The surface this binder covers is a short helix with its neighbouring strands and loops, where aromatic side chains lie among acidic and basic ones. It belongs to the SSB domain of the single-stranded DNA-binding protein from Fusobacterium nucleatum.

The target sequence is: MNLVVLNGRLTRDPELKFGQSGKAYSRFSIAVDRPFQSSSDKNSQTADFINCVAFGKTAEFIGEYFRKGRKILLNGRLQMSQYESEGKKITTYVVIADSVEFGE

The binder is a 123-residue nanobody, which starts as: EVQLVESGGGLVKPGGSLRLSCAASGFTFSDYDMAWFRQAPGKEREFVSAIGRRGISAYARSVKGRFTISRDNAKNSLYLQMNSLRAEDTAVYYCAATRERGGAGDFEKQDYWGQGTLVTVSS

Predicted complex (target, then binder):
């Protein structure tokens, strides 16, 4: 099972593009607050920034209804990708959003 | 002069259905994202549903699966089919329109508002 559920807010306006077939693709990032922050570490990060991608009708929905700062509730799956840059293998992870709703 | 005129409100028993209409005039309807908002007595106006100019629909969690939004650009009309009505759906329902991308679900970003139509769900 590969399931990710996130409630956060967009860090910037989402990218929305359409492929040759007309199928939509959207890249966006969300800030998700951490549930605990140590009072003894004032330099600790208070939120996680999660890279997300959506396709098809989900991507169109995001492009239509979401902008920087808007709260979003999503479920999806974690996807790993690897590519080579300057002779080094780079591993990245993104959430593939399967379903989204307005966050409260 | 821009006008949004809602109709179809009324009294209905829990579990019943109503269909709201919004007739638009005074602007190019197909250029606007359309939405329904509602306001219950003593509460703030809240988002119900939206349909963008490209036909993508959005719903508040409390109405998803029960309400269906649609638009007819040839008739300059917006509709809301409300099924399985509950007492908490009692409110004045407002039609709204915006040209701002991403603004249809945002109360503060509507360009035009209708006068509202009262829906009462009572046993």

Residues are numbered sequentially along each chain, not by an antibody scheme. Every structure and every shift in binding here comes from computation, not experiment. Each variant is built on and compared with the best design so far, called the parent sequence. The first parent is the starting nanobody, which has no reliable placement on the target.

What does R54K, in the binder's CDR2, do to the strength of the complex? It is predicted to weaken it. Lysine keeps the positive charge but lacks arginine's broad hydrogen-bonding group. Neither version settles into a trustworthy pose, so contacts cannot explain the difference, and R54 stays.

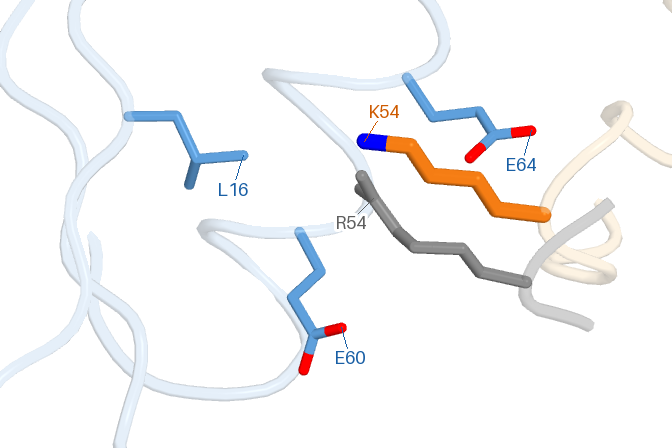
R54K near target L16, E60 and E64, with the old side chain in gray, the new one in orange and target residues in blue. These views use one predicted model apiece and draw its polar contacts as dashes; only those that persist from model to model count as bonds in the text.

Does A50L weaken the interaction between the binder and the target? Yes, the modelled interaction weakens. This CDR2 mutation replaces a methyl group with a larger branched side chain that may be hard to accommodate, though that is a guess while both poses are uncertain. The parent sequence keeps its alanine.

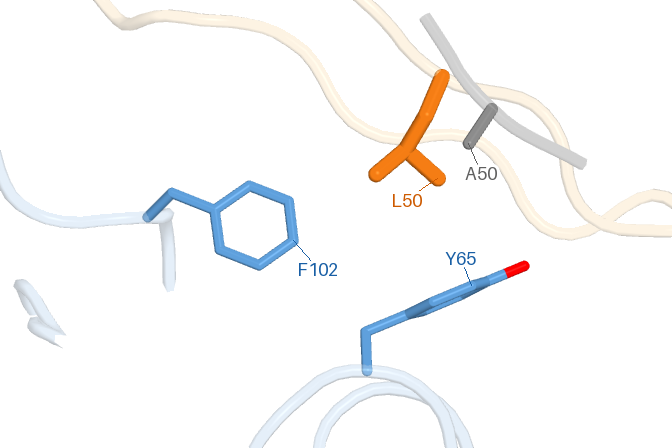
A50L, shown with target Y65 and F102.

Is the S57T/G102R variant predicted to bind the target more strongly? Yes, slightly, and the nanobody now takes up a definite pose. In CDR2, T57 only grazes target F61 and Y65. In CDR3, where glycine offered no side chain, R102 forms a salt bridge with target D13, hydrogen bonds to the target backbone at P14, G63 and F66, and rests against P14 and R67.

Arginine suits such a site because its long arm ends in a charged group that donates hydrogen bonds in several directions. It looks like the larger contributor, but the mutations arrive together, so neither can claim the gain alone. Both enter the parent sequence.

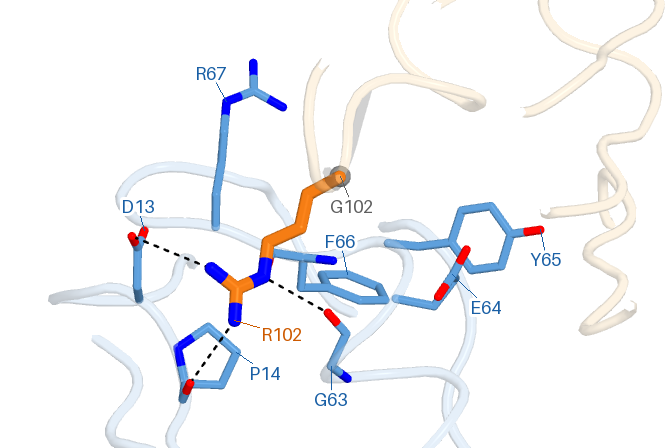
G102R, with target D13, P14 and the stretch from G63 to R67.

What happens to binding of the target when the binder carries A58V/R102Q? Predicted binding deteriorates, and the pose becomes uncertain again. In the parent sequence, A58 of CDR2 nestles against target F61, Y65 and F102, where valine may be too bulky. At binder position 102, glutamine is shorter than arginine and has no charge to pair with target D13. Either mutation could be responsible, and neither is kept.

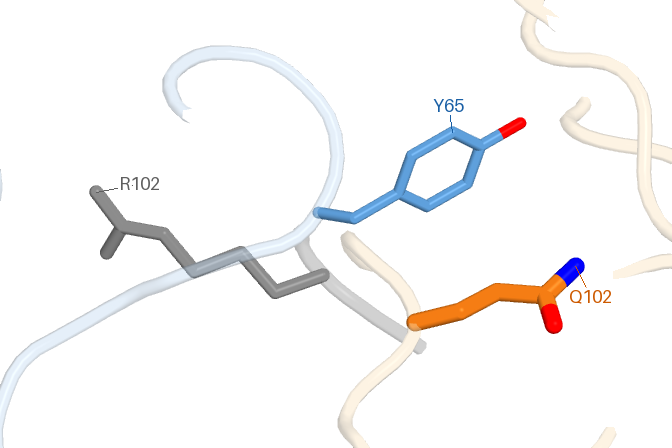
R102Q near target Y65, with the old binder laid onto the new pose.

Is G103S a stronger binder, a weaker binder, or no change? The prediction is essentially no change. This CDR3 glycine has no lasting contact, whereas serine touches and hydrogen bonds to target R67. Elsewhere, contacts come and go: binder I56 gains packing on target F61, for example, while binder R54 loses its salt bridge to target E64. The gains and losses may cancel, and the parent sequence stands.

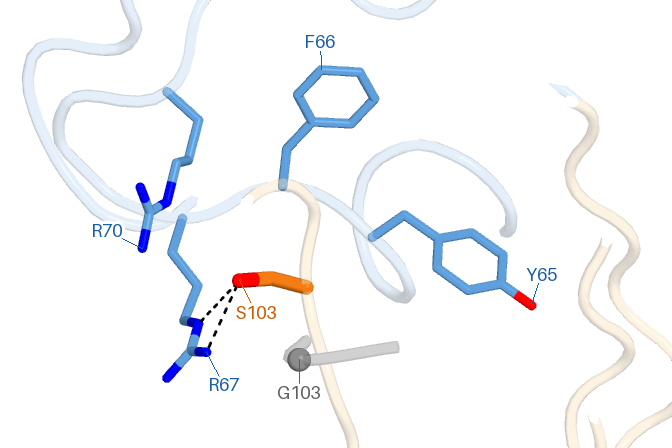
G103S, shown with target Y65, F66, R67 and R70.

What does D106H do to the strength of the complex? Nothing notable, by the computed comparison. D106 in CDR3 lies against target R67 and forms a salt bridge with it, which a mostly neutral histidine would be unlikely to replace. The variant can no longer be placed reliably, so contacts do not explain the level outcome. Aspartate is retained.

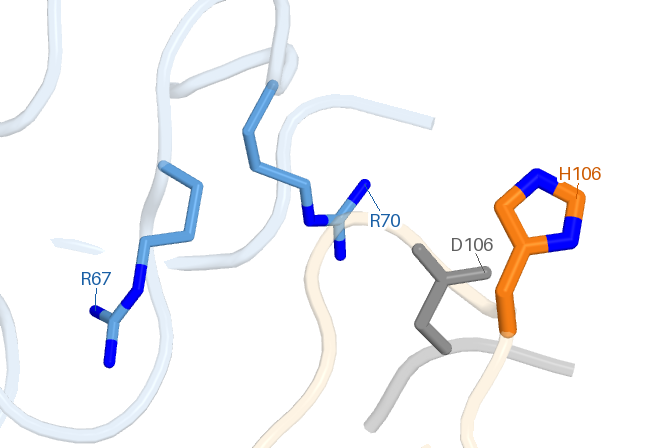
D106H beside target R67 and R70.

Does G105L weaken the interaction between the binder and the target? No, the predicted interaction tightens by a large margin. The CDR3 glycine offered just a backbone hydrogen bond to target R70, and leucine trades this for packing against target Y65, R70 and F102. Binder D106 also gains a salt bridge to target R70 and binder I56 reaches target F61, although binder F47 loses touch with target F102.

A likely reason for the gain is that leucine covers exposed aromatic surface that glycine could not reach, perhaps steadying the loop as well. G105L joins the parent sequence.

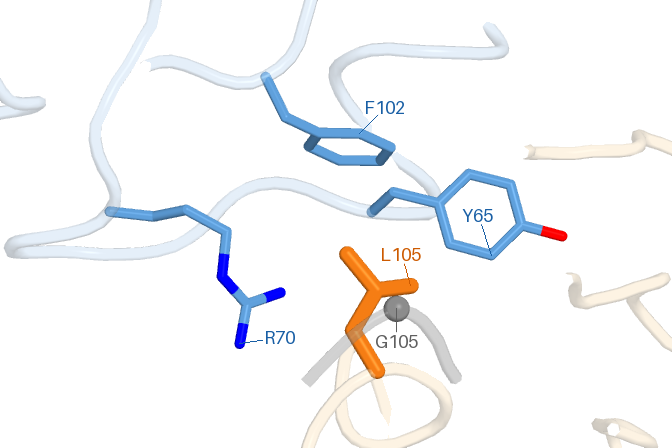
G105L, with target Y65, R70 and F102.

Is the R102Y variant predicted to bind the target more strongly? No, it appears to bind more weakly. Tyrosine lies against target D13, E64, F66 and R67, and its backbone hydrogen bonds to target R70. Gone are arginine's salt bridge and its bonds to the target backbone, along with the packing of binder A50 on target Y65. Ring packing seems a poor substitute in this polar site, so R102 stays.

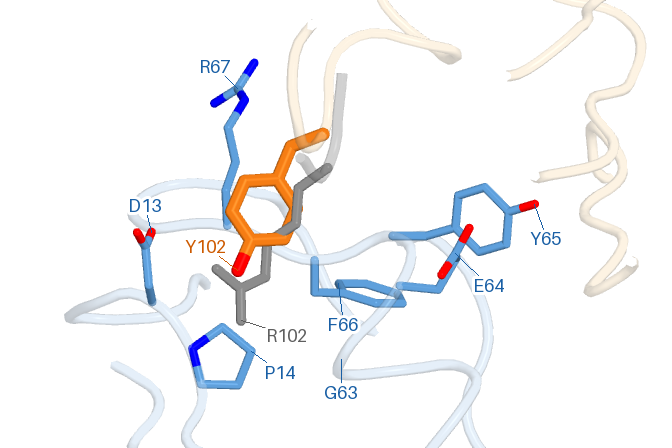
R102Y among target residues including D13, E64, F66 and R67.

What happens to binding when the binder carries I51L/D106Y? It is expected to deteriorate sharply, and no dependable pose remains. In the parent sequence, I51 of CDR2 only brushes target Y65, while D106 pairs with target R67 and R70. Swapping that charge for a bulky ring is the obvious suspect, but the mutation at 51 could also disturb the nanobody's own packing. Both are dropped.

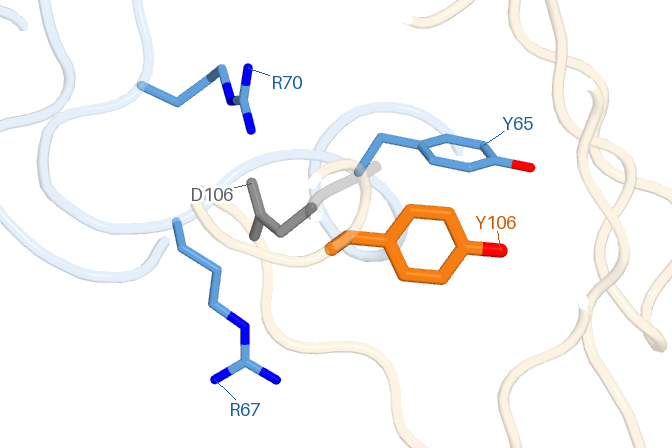
D106Y, shown with target Y65, R67 and R70.

Where does R54K fall on the current parent sequence: stronger, weaker or unchanged? Its predicted binding is about unchanged. Here R54 forms a salt bridge with target E60, while lysine finds no stable partner, which suggests that this bridge adds little. The mutation is not adopted. It was unfavorable in the starting nanobody, a reminder that an outcome depends on the surrounding sequence.

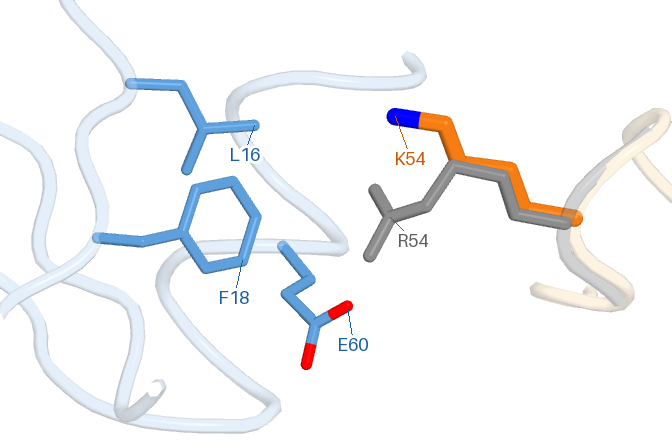
R54K, with target L16, F18 and E60.

What does L105Y do to the strength of the complex? Nothing notable is predicted. Tyrosine keeps leucine's contacts with target R70 and F102 but not with Y65. Binder F47 regains target F102 and binder E108 pairs with target R67, while binder I56 slips off target E60 and F61. Position 105 apparently accepts either large side chain with a hydrophobic face, and leucine stays.

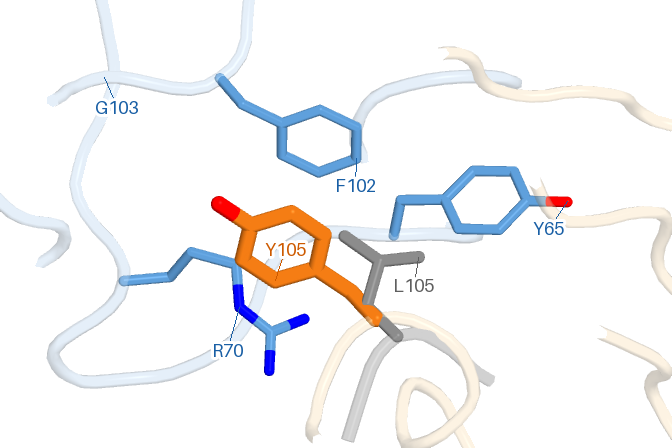
L105Y near target Y65, R70, F102 and G103.

Does G103S weaken the interaction now that L105 is in place? No, the modelled interaction tightens. Neither glycine nor serine holds a steady contact with the target here, so the contacts give no explanation. Serine is less flexible than glycine and might help this version of CDR3 hold its shape, although it brought no benefit before L105 arrived. G103S is carried into the parent sequence.

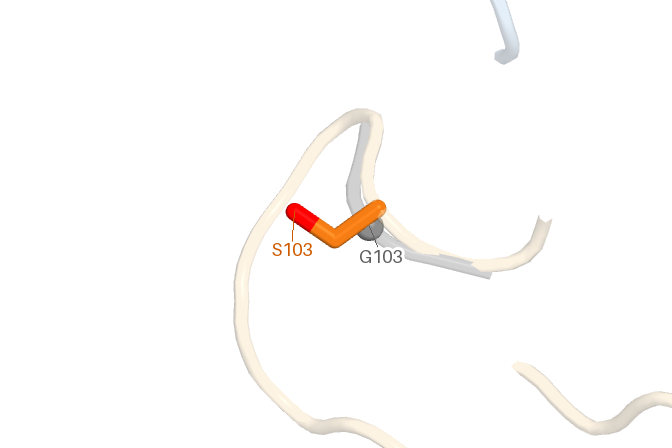
G103S, with no target residue close enough to be drawn.

Is the R102S variant predicted to bind the target more strongly? No, it looks weaker. Serine hydrogen bonds to the backbone of target E64 and touches R67, and its own backbone bonds to target R67 and R70. However, it loses arginine's links to target D13, P14, G63 and F66. Being polar is probably not enough without the reach and the charge, and the parent sequence is unchanged.

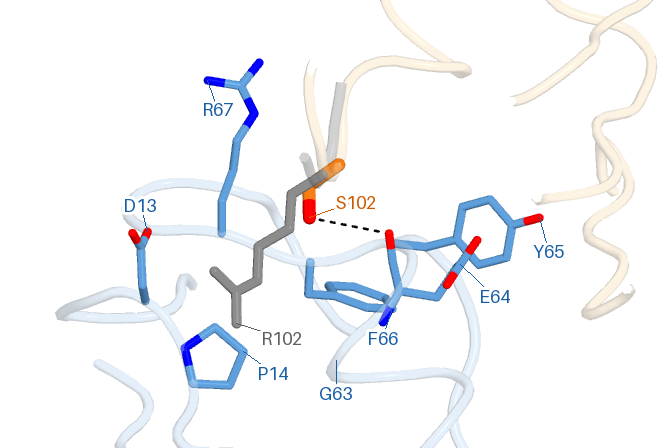
R102S, with target D13, P14 and G63 through R67.

What happens to binding of the target when the binder carries D106E? Computed binding deteriorates, even though the charge is conserved. Aspartate bridges to both target R67 and R70, whereas glutamate keeps only R70. The backbone hydrogen bond of binder R102 also moves from target R70 to R67, and binder I56 loses contact with target E64. The extra methylene seems to put the carboxylate out of register, so D106 remains.

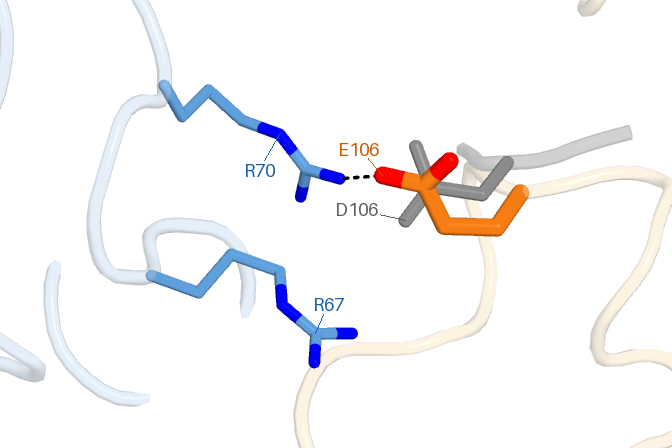
D106E beside target R67 and R70.

Does I56V/L105Q make a stronger binder, a weaker binder, or no difference? A weaker binder, according to the prediction. In CDR2, valine preserves isoleucine's packing on target E60, F61, E64 and Y65, as well as its backbone hydrogen bond to Y65. Q105 still meets target Y65 and F102, and adds contact with R70 and a hydrogen bond to the Y65 backbone. Some packing is gained elsewhere, while binder R102 loses its backbone bond to target R70.

The contacts alone hardly explain the decline. Both mutations reduce hydrophobic bulk, and burying a polar amide can be costly, but their effects cannot be separated. Neither is kept.

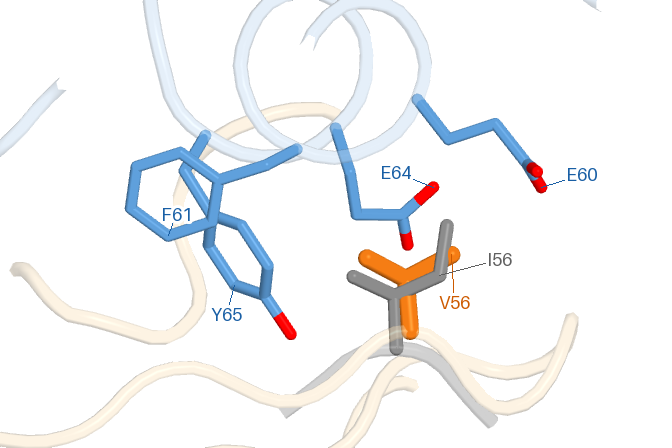
I56V, shown with target E60, F61, E64 and Y65.

What does R102N do to the strength of the complex? It weakens the modelled complex. Asparagine retains the hydrogen bonds to the target backbone at G63 and F66 and still touches R67, but it loses P14 and the salt bridge to D13. Reproducing part of arginine's network is apparently insufficient, so R102 stays.

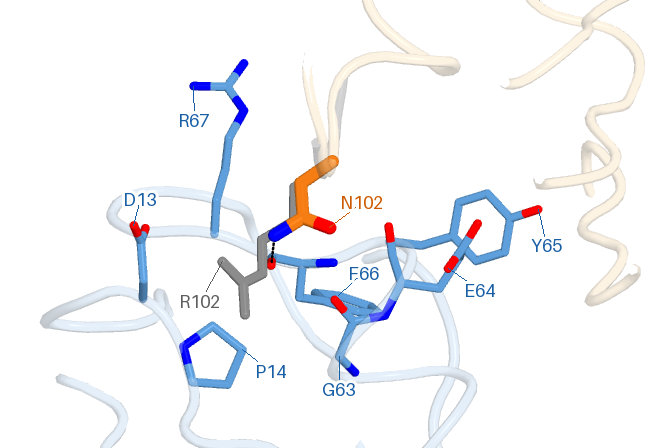
R102N among target residues including D13, P14, G63, F66 and R67.

The best design overall is S57T/G102R/G103S/G105L, which is predicted to bind far more strongly than the starting nanobody, with moderate confidence in its modelled interface.

Its sequence is: EVQLVESGGGLVKPGGSLRLSCAASGFTFSDYDMAWFRQAPGKEREFVSAIGRRGITAYARSVKGRFTISRDNAKNSLYLQMNSLRAEDTAVYYCAATRERRSALDFEKQDYWGQGTLVTVSS

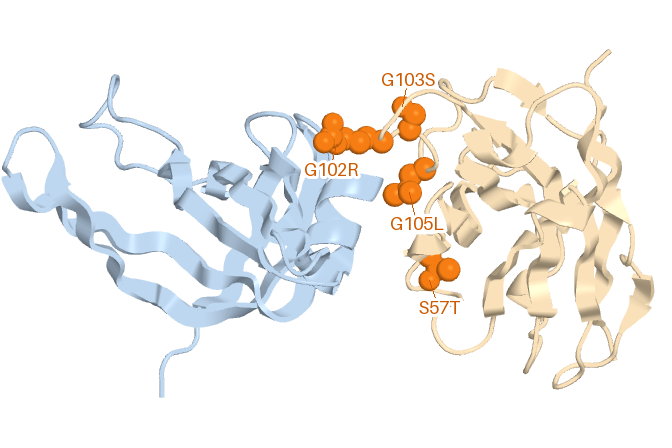
The whole final complex, with the target in pale blue, the binder in pale orange and the side chains that differ from the start as orange spheres.

The predictions favor a binder whose CDR3 meets this target with a mix of charge and hydrophobic packing. Binder position 102 does best with arginine, which reaches target D13 and the nearby backbone. Position 105 wants a substantial hydrophobic face against target F102 and its neighbours, with leucine and tyrosine about equal. Position 106 favors aspartate, sized to pair with target R67 and R70, although histidine was level in an earlier background. Serine at 103 helps once L105 is present, without a steady contact of its own.

CDR2 supplies much of the remaining modelled interface. Binder I56 lies along the target helix, the small A50 and A58 sit against its aromatic residues, and the G52 backbone bonds to target Y65. From the framework, binder R61 pairs with target E101 and E104.

The predictions argue against tyrosine, serine or asparagine at binder position 102, a longer acid at 106 and, at least in the starting nanobody, leucine at 50. They also disfavor A58V/R102Q, I56V/L105Q and especially I51L/D106Y, each judged only as a pair. On this surface, they seem to reward matching each side chain's size and chemistry to its site more than simply adding contacts.